# Minibinder mutants against a JAB domain-containing protein

The target was a JAB domain-containing protein from Candidatus Lokiarchaeota archaeon.

Target sequence: MEVFLILKFEKDIILFLPNSILKQMEDCVESAYPNEACGLAFGKREQINNPKEKNDFLYYFNIERFNCIDSDKKSPIAFLIENVEKLNQIYHEAHQKFNMKLVSIFHSHPSGNYPSGVDRENMERLQNSGLKLFQFIIWTIMDAENKDVKGFIFLNNEINQVEVKIKNSK

Starting binder: LTEQEDFLIFILAQGIQEYIQASRISLGDKEKKKLIDKIVDKLLKDPEKYYKILKEIEEEYKKKGKKVTLKEKAKIIVEIIEKEDQ

Predicted complex (target, then binder):
Amino acid sequence: MEVFLILKFEKDIILFLPNSILKQMEDCVESAYPNEACGLAFGKREQINNPKEKNDFLYYFNIERFNCIDSDKKSPIAFLIENVEKLNQIYHEAHQKFNMKLVSIFHSHPSGNYPSGVDRENMERLQNSGLKLFQFIIWTIMDAENKDVKGFIFLNNEINQVEVKIKNSK
Amino acid sequence: LTEQEDFLIFILAQGIQEYIQASRISLGDKEKKKLIDKIVDKLLKDPEKYYKILKEIEEEYKKKGKKVTLKEKAKIIVEIIEKEDQ
């Protein structure tokens, strides 16, 4: 079981987002508009030595798969119950078939890409929960107007913005 | 709990939210949110406890030749947690 033993600094975290998946996120947002879009992003996490600083690490969150979740709700935590079996199937497929982990929870705002007060409550609740799955989740938020995406992690009792690097698709 | 079991608890949290929205029709939106937050917080702080309870419920239904739905799981967990707060 893969575990990041020490994840202490948000500046050492980079989320890699392929252009093809960014396009899927954009399509998800357009399909949901005027409602907020929701989705789950899967991939792999790795710890590597920091080439610029001895005895320090970089933490790469690599998105490899994205599933848009149809929802007419306005919160990523408040998914509709009627989609629950679909959510479980999405997770099971990513984990069992593709050997991927949940890397990011995605949603959009009609305007802006910073967490709302409700988003903060949800982030804090899940990150401070007894669920190990959510200890290393990056929240991606897209501005529905300009399609800019930002990433956040709840770390040290605070919301911290992390670097998002857009990759060319391979 | 495994990561898959953690995800199932997360799914149950979503089910609880929907169950309360549908069943507590006399409550306003703020009151529903407070109830949802309270119950979901208890679930998420001790997911092993409630996962064990869910497995016991599933086994009980299996003995009767039945499968328990997520809505039924959500209802049962809500009732358990509400009684704990008595």
């Amino acid at each position: 079981m893969e575990v990041f033993l020490i994840l202490k600094f948000e500046k050492d975290i980079i989320l890699f987002l392929p252009n093809s998946i960014l396009k899927q996120m954009e399509d998800c947002v357009e399909s949901a508009y005027p409602n907020e879009a929701c989705g789950l992003a899967f991939g792999k996490r790795e710890q590597i030595n920091n080439p610029k600083e001895k005895n320090d690490f970089l933490y790469y969150f690599n998105i490899e798969r994205f599933n848009c979740i149809d929802s007419d709700k306005k919160s990523p935590i408040a998914f509709l119950i009627e989609n629950v079996e679909k959510l479980n199937q999405i997770y099971h497929e990513a984990h069992q078939k593709f050997n991927m982990k949940l890397v990011s929870i995605f949603h959009s705002h009609p305007s802006g890409n910073y967490p709302s007060g409700v988003d903060r409550e949800n982030m804090e609740r899940l990150q401070n929960s007894g669920l190990k799955l959510f200890q290393f989740i990056i929240w991606t938020i897209m501005d529905a107007e300009n399609k800019d995406v930002k990433g956040f992690i709840f770390l040290n009792n605070e919301i911290n913005q992390v670097e998002v690097k857009i990759k060319n698709s391979k | 709990l495994t990561e898959q079991e953690d995800f199932l608890i997360f799914i149950l949290a979503q089910g609880i939210q929907e169950y309360i929205q549908a069943s507590r029709i006399s409550l306003g939106d703020k009151e529903k949110k407070k109830l949802i937050d309270k119950i979901v917080d208890k679930l998420l702080k001790d997911p092993e406890k409630y996962y064990k309870i869910l497995k016991e419920i599933e086994e009980e239904y299996k003995k009767k030749g039945k499968k328990v739905t997520l809505k039924e799981k959500a209802k049962i967990i809500v009732e358990i947690i509400e009684k704990e707060d008595q």

Every structure and binding outcome here was computed, and none was measured.

## Leu8Phe, Phe10Trp and Glu18Arg

With phenylalanine in place of Leu8, tryptophan in place of Phe10 and arginine in place of Glu18, all in the binder's first helix, the mutant ranked higher and became the parent. Trp10 kept the old packing against the target's Leu126 and Phe134 and also reached Leu40 and Ile105. Arg18 lay against target Leu80, whereas the glutamate had met Ile81, and Phe8 found no steady partner. The larger ring at position 10 plausibly filled a hydrophobic pocket better, although its effect was not isolated.

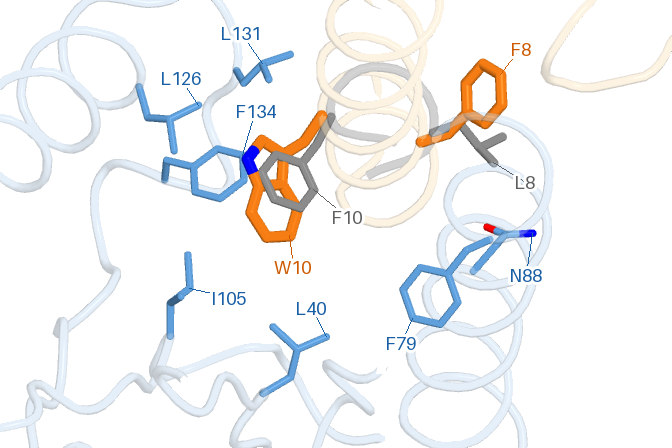
Phe10Trp and Leu8Phe near target Leu40, Asn88, Ile105, Leu126 and Phe134, with old side chains gray, new ones orange and target residues blue. Each close-up shows one of several predicted models, with close polar atoms joined by dashes; the text counts only contacts that most of the models share.

## Glu3Asn, Gln17Lys and Leu44Tyr

Asparagine in place of Glu3, lysine in place of Gln17 and tyrosine in place of Leu44 had a negative predicted effect. The binder docked differently. Glu3 had formed salt bridges with the target's Arg45 and Lys101, whereas neutral Asn3 only hydrogen-bonded to Arg45. Previously unengaged, position 17 now paired with target Glu53 and Asp56, while position 44, in the second helix, left Arg125 and Leu131 for Asn55 and Phe57.

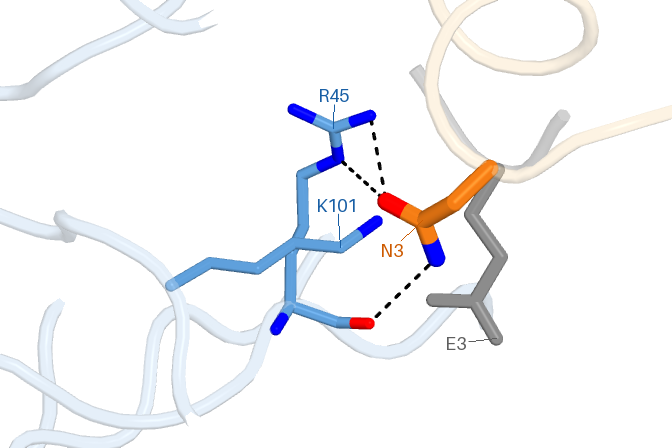
Glu3Asn near target Arg45 and Lys101, with the old binder laid onto the new pose.

## Glu3Arg, Ile11Val and Asp37Val

A mutant with arginine in place of Glu3, valine in place of Ile11 and valine in place of Asp37 ranked far lower. No reliable binding arrangement emerged. In the parent, Ile11 had rested on the target's Val84, Leu87 and Asn88, and Asp37 had paired with Arg125. Removing acidic residues that faced basic ones may have been costly, but the three effects could not be separated.

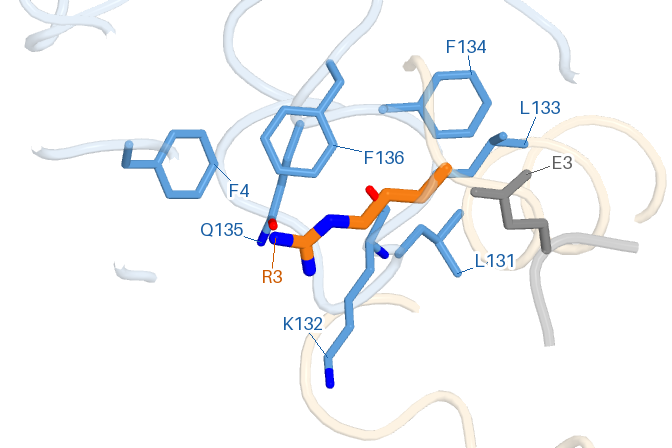
Glu3Arg near target Lys132, Leu133 and Phe134, with the mutant laid onto the parent's pose.

## Gln4Leu, Tyr19Phe and Pro47Asn

The predicted effect was negative for leucine in place of Gln4, phenylalanine in place of Tyr19 and asparagine in place of Pro47. Leu4 added the target's His92 to an existing Tyr91 contact, and position 19 stayed unengaged. In the third helix, Asn47 kept target Leu131 but lost Gly130. The binder's Leu44 gained Ser129 but lost its backbone hydrogen bond to Gly130, suggesting that the rigid proline had helped seat this region.

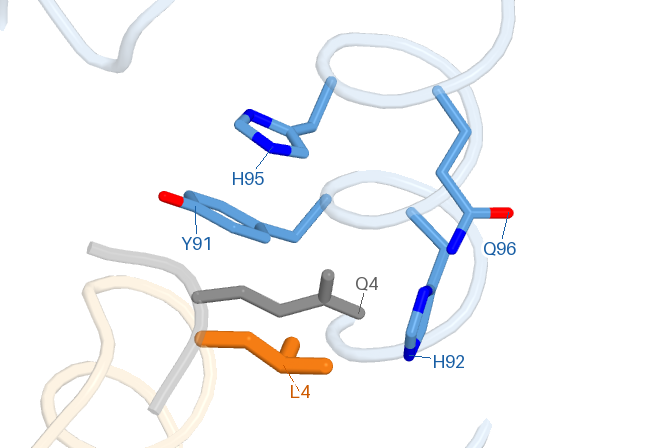
Gln4Leu beside target Tyr91 and His92.

## Asp41Pro

Proline in place of Asp41 was expected to give a weaker binder. The salt bridge from the second helix to the target's Arg125 disappeared, and the binder's Glu3 stopped packing against Lys101. Proline lacks both a charge and the backbone amide hydrogen used within a helix, so either deficit could have mattered.

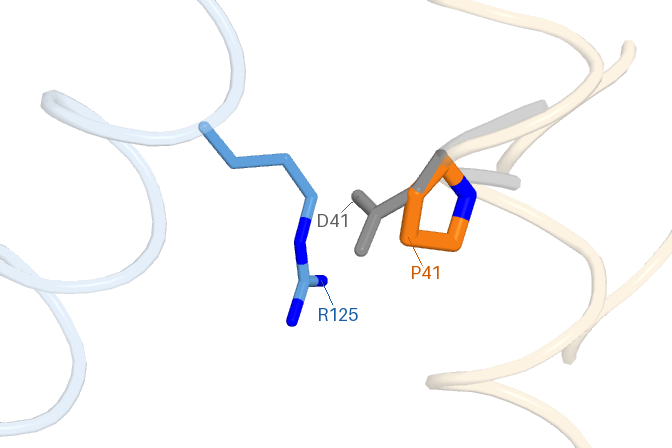
Asp41Pro opposite target Arg125.

## Glu3Gln, Gln14Arg and Tyr19Phe

Glutamine in place of Glu3, arginine in place of Gln14 and phenylalanine in place of Tyr19 produced a mutant that ranked much lower. Its placement was too uncertain to assign contacts. The mutations removed the charge that had paired with the target's Arg45 and Lys101, and put a long cation where Gln14 had grazed hydrophobic Leu80 and Leu87. Either change might have been unfavorable.

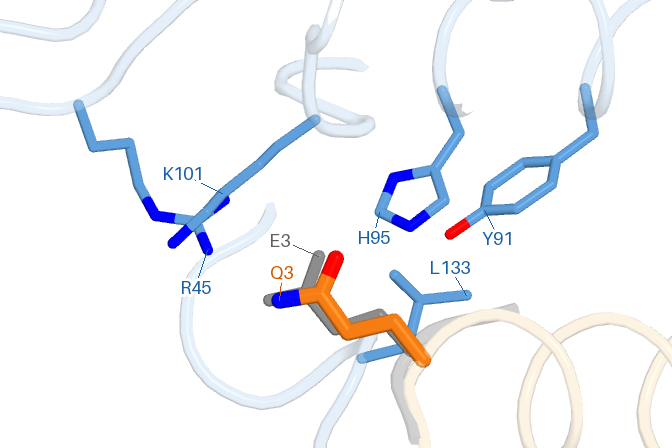
Glu3Gln near target Arg45, Lys101 and Leu133.

## Glu3Gln, Ile11Tyr and Pro47Leu

For glutamine in place of Glu3, tyrosine in place of Ile11 and leucine in place of Pro47, the predicted effect was strongly negative. Again, no dependable complex was modelled. Tyrosine may have been too bulky for the target's Val84, Leu87 and Asn88, but the mutant also lacked the acid at position 3 and the proline that had met Gly130 and Leu131.

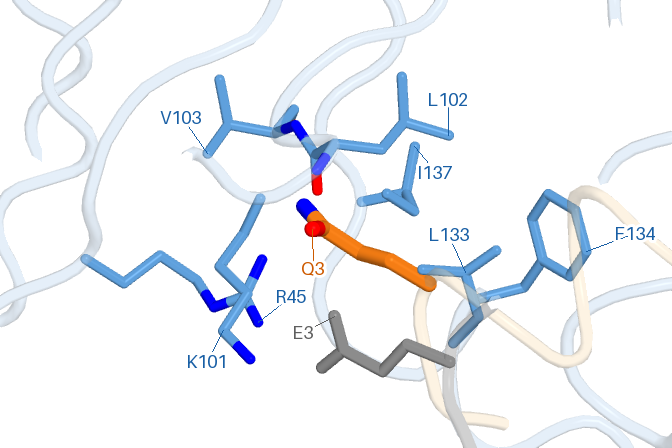
Glu3Gln near target Arg45, Lys101 and Leu133, with the mutant laid onto the parent's pose.

## Ile11Val

With valine in place of Ile11 as its only mutation, the next mutant ranked higher and became the parent. Valine met the same target residues, Val84, Leu87 and Asn88. Elsewhere, the binder's Gln14 and Arg18 gained Val84 and its Leu70 gained Glu85, although Glu3 lost its packing against Lys101. Removing one methylene group probably let neighboring side chains settle against the target helix. Valine alone therefore did not explain the earlier setback with Arg3 and Val37.

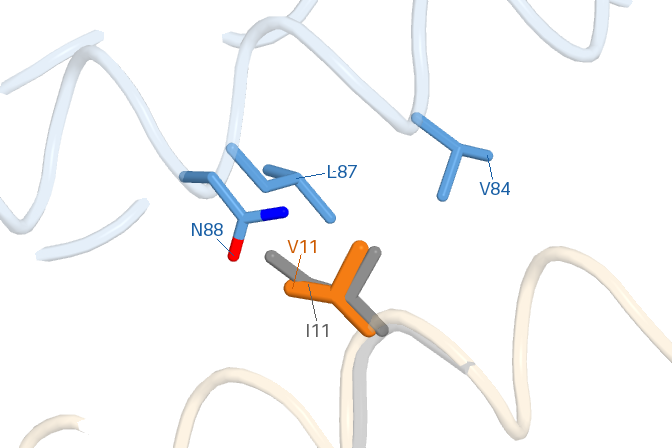
Ile11Val against target Val84, Leu87 and Asn88.

## Arg18Tyr, Ala22Lys and Leu44Tyr

Tyrosine in place of Arg18, lysine in place of Ala22 and tyrosine in place of Leu44 gave what was expected to be a stronger binder, and all three were carried forward. Arg18 had paired with the target's Asp72 and touched Leu80 and Val84. Now Tyr18 lay against Leu80 and Glu82, while Lys22, one helical turn along, took over the salt bridge.

Tyr44 kept the leucine's contacts with target Arg125, Gly130 and Leu131 and extended to Leu126 and Ser129. The binder's Trp10 and Gln14 also gained Leu87, Gln21 gained Leu80, and Gln14 lost Val84. Broader packing may explain the gain, though no mutation could be credited alone, and Tyr44 had earlier appeared in a lower-ranked mutant.

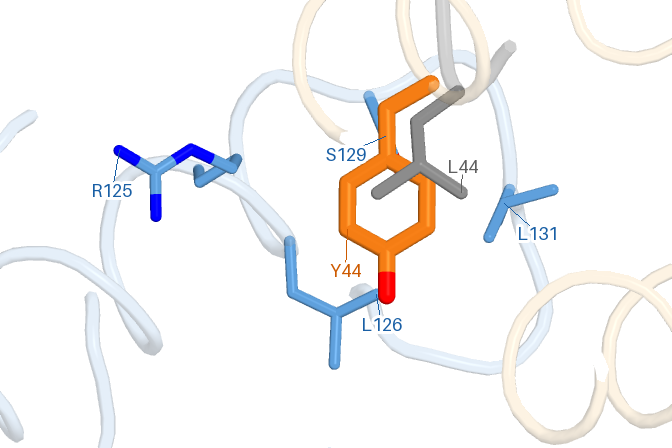
Leu44Tyr against target Arg125, Leu126, Ser129 and Leu131.

## Val11Ile

Restoring isoleucine in place of Val11 had a negative predicted effect. Its own target partners were unchanged, but the binder's Trp10 lost contact with Leu87. This supported the inference that the smaller side chain allowed its neighbors a closer fit.

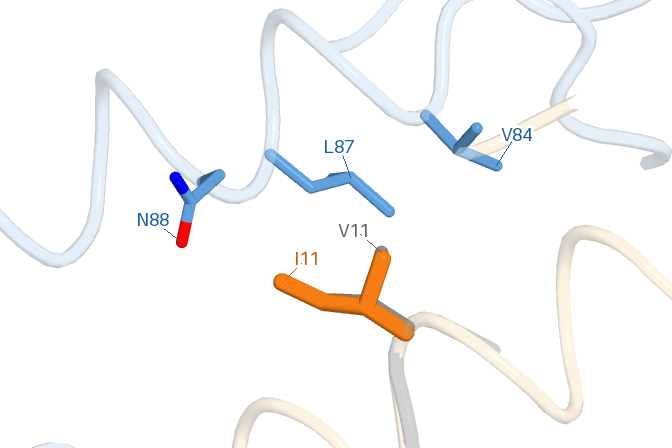
Val11Ile against target Val84, Leu87 and Asn88.

## Val11Ile, Tyr18Thr and Lys22Ala

A much weaker binder was expected from isoleucine in place of Val11, threonine in place of Tyr18 and alanine in place of Lys22. The binder shifted, and none of these positions held a steady contact. The ring against the target's Leu80 and Glu82 was gone, as was the salt bridge to Asp72. The shorter side chains probably compounded the cost of isoleucine.

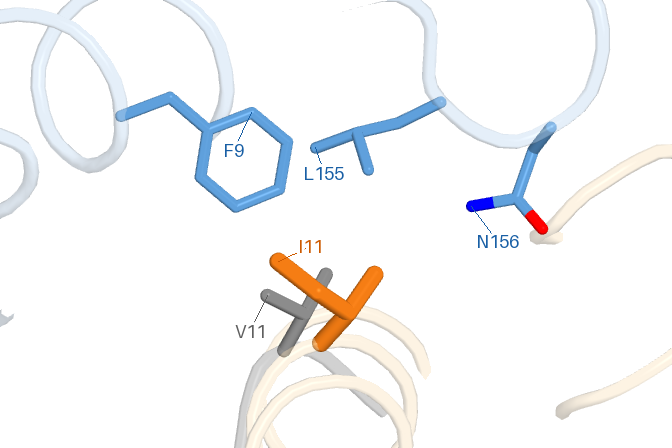
Val11Ile near target Phe9, Leu155 and Asn156, with the old binder laid onto the new pose.

## Gln14Val, Gln17Ile and Thr69Arg

The mutant carrying valine in place of Gln14, isoleucine in place of Gln17 and arginine in place of Thr69 ranked lower. Val14 lost the target's Leu87, Ile17 lost a light touch on Phe79 and Leu80, and Arg69, in a loop, only brushed Glu85, as threonine had. The binder's Lys33 also approached the like-charged target Arg125. Added hydrophobicity brought no new packing, perhaps because these branched side chains lacked glutamine's reach.

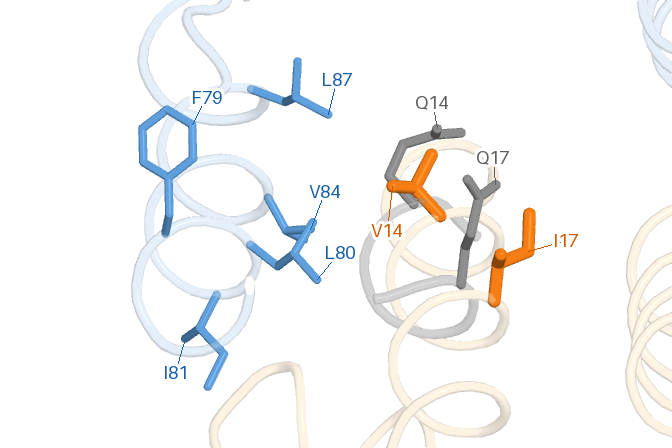
Gln14Val and Gln17Ile near target Phe79, Leu80 and Leu87.

## Phe7Ile, Tyr18Arg and Asp41Ser

Isoleucine in place of Phe7, arginine in place of Tyr18 and serine in place of Asp41 had a large negative predicted effect. Phe7 had nestled among the target's Leu40, Leu87, Tyr91, Leu102 and Leu133. In the shifted complex, Ile7 missed Leu40 and Leu102, Arg18 kept only Leu80, and Ser41 could not replace the salt bridge to Arg125. Both hydrophobic filling and charge pairing appeared to suffer.

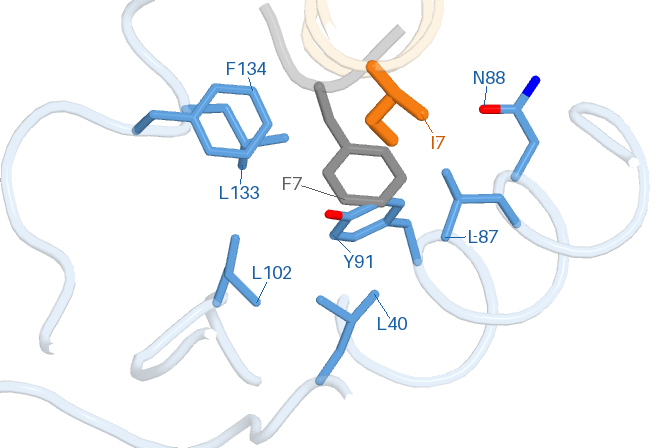
Phe7Ile among target Leu40, Leu87, Tyr91, Leu102 and Leu133.

## Ile9Thr

With threonine in place of Ile9, the mutant was expected to be a weaker binder. Packing against the target's Leu131 vanished and the binder moved, costing Gln14 its contact with Leu87 and Asp41 its packing against Arg125. A smaller, polar side chain apparently could not hold this hydrophobic contact.

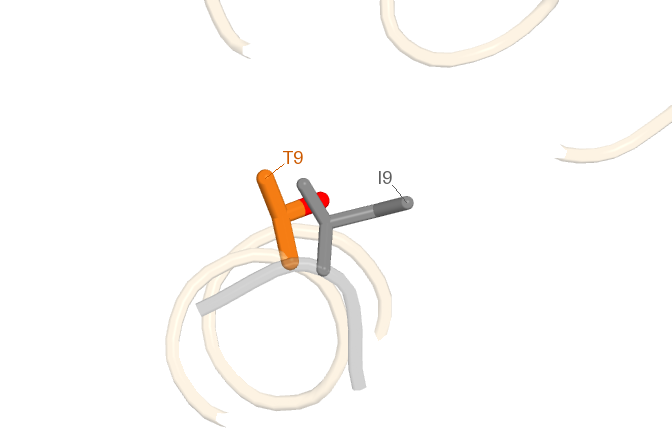
Ile9Thr, with the old binder laid onto the new pose and no target residue near enough to draw.

## Glu3Asp, Gln17Met and Tyr44Leu

Aspartate in place of Glu3, methionine in place of Gln17 and leucine in place of Tyr44 left the ranking essentially unchanged, and the parent was retained. Asp3 kept the target's Leu133 but lost the Lys101 salt bridge, Met17 gained Ile77, and Leu44 gave up Leu126 and Ser129. The binder's Trp10 also lost Leu87 and Ile105. The contacts did not clearly explain why these losses were tolerated.

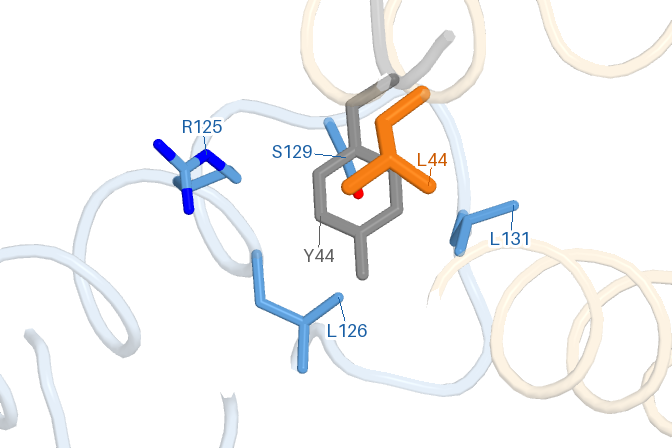
Tyr44Leu beside target Arg125, Leu126, Ser129 and Leu131.

## Asp6Glu, Val11Ile and Gln17Ser

Combining glutamate in place of Asp6, isoleucine in place of Val11 and serine in place of Gln17 lowered the ranking sharply. Glu6 preserved the packing on the target's Leu131 and Leu133 and the hydrogen bonds to the Lys132 and Leu133 backbone. However, Ile11 lost Asn88, and Ser17 had no steady partner. The binder's Trp10 and Gln14 left Leu87, and Tyr18 moved from Leu80 to Ile77 and Ala78. This suggested a poorer fit along the first helix, without fully explaining the size of the drop.

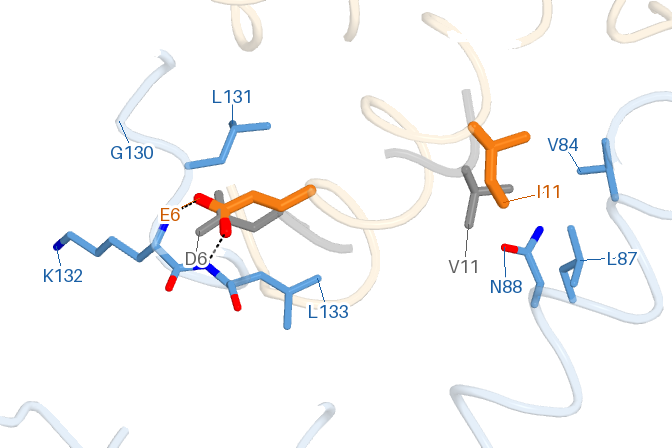
Asp6Glu and Val11Ile near target Val84, Leu87, Asn88 and Leu131 to Leu133.

## Phe7Leu, Tyr18Val and Lys22Arg

The predicted effect of leucine in place of Phe7, valine in place of Tyr18 and arginine in place of Lys22 was negative. The binder shifted, and Leu7 retained only the target's Leu87 and Leu133. Val18 touched Ile81 instead of Leu80 and Glu82, and Arg22, despite its charge, did not pair with Asp72. Like isoleucine, leucine seemed to underfill the site around position 7, though neither was tested alone.

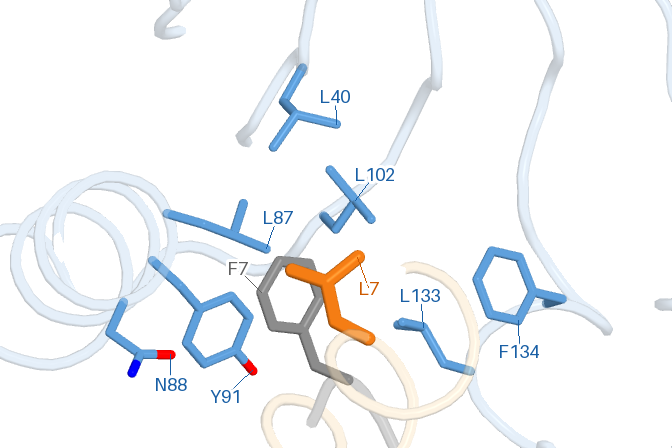
Phe7Leu among target Leu40, Leu87, Tyr91, Leu102 and Leu133.

## What the predictions favor

The best design ranked far above the start and had a confidently predicted interface. It carried Phe8, Trp10, Val11, Tyr18, Lys22 and Tyr44.

Final binder: LTEQEDFFIWVLAQGIQYYIQKSRISLGDKEKKKLIDKIVDKLYKDPEKYYKILKEIEEEYKKKGKKVTLKEKAKIIVEIIEKEDQ

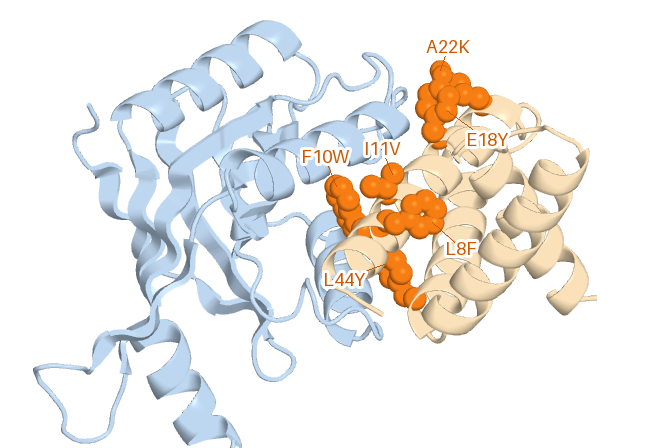
The final complex, with the target pale blue, the binder pale orange and side chains that differ from the start as orange spheres.

The predictions favored a first helix with aromatic Phe7 and Trp10 filling the hydrophobic surface around the target's Leu40, Leu87, Leu133 and Phe134. The clearest preferences, from single mutations, were small Val11 against target Val84, Leu87 and Asn88, hydrophobic Ile9 against Leu131, and aspartate over proline at binder position 41, facing Arg125.

Around this core, the favored binder placed Tyr18 on target Leu80 and matched charges: Lys22 with Asp72, Lys33 with Glu121, Asp37 with Arg125, and an acid at position 3 near Lys101. Its Asp6, Tyr44 and Pro47 held the target loop from Gly130 to Leu133, although leucine at 44 was tolerated in one combination.

The changes to avoid were extra bulk at binder position 11, threonine at 9 and proline at 41. On the less certain evidence of combined mutations, the predictions also disfavored losing the rings at 7 and 18, the proline at 47 or the acids at 3 and 37.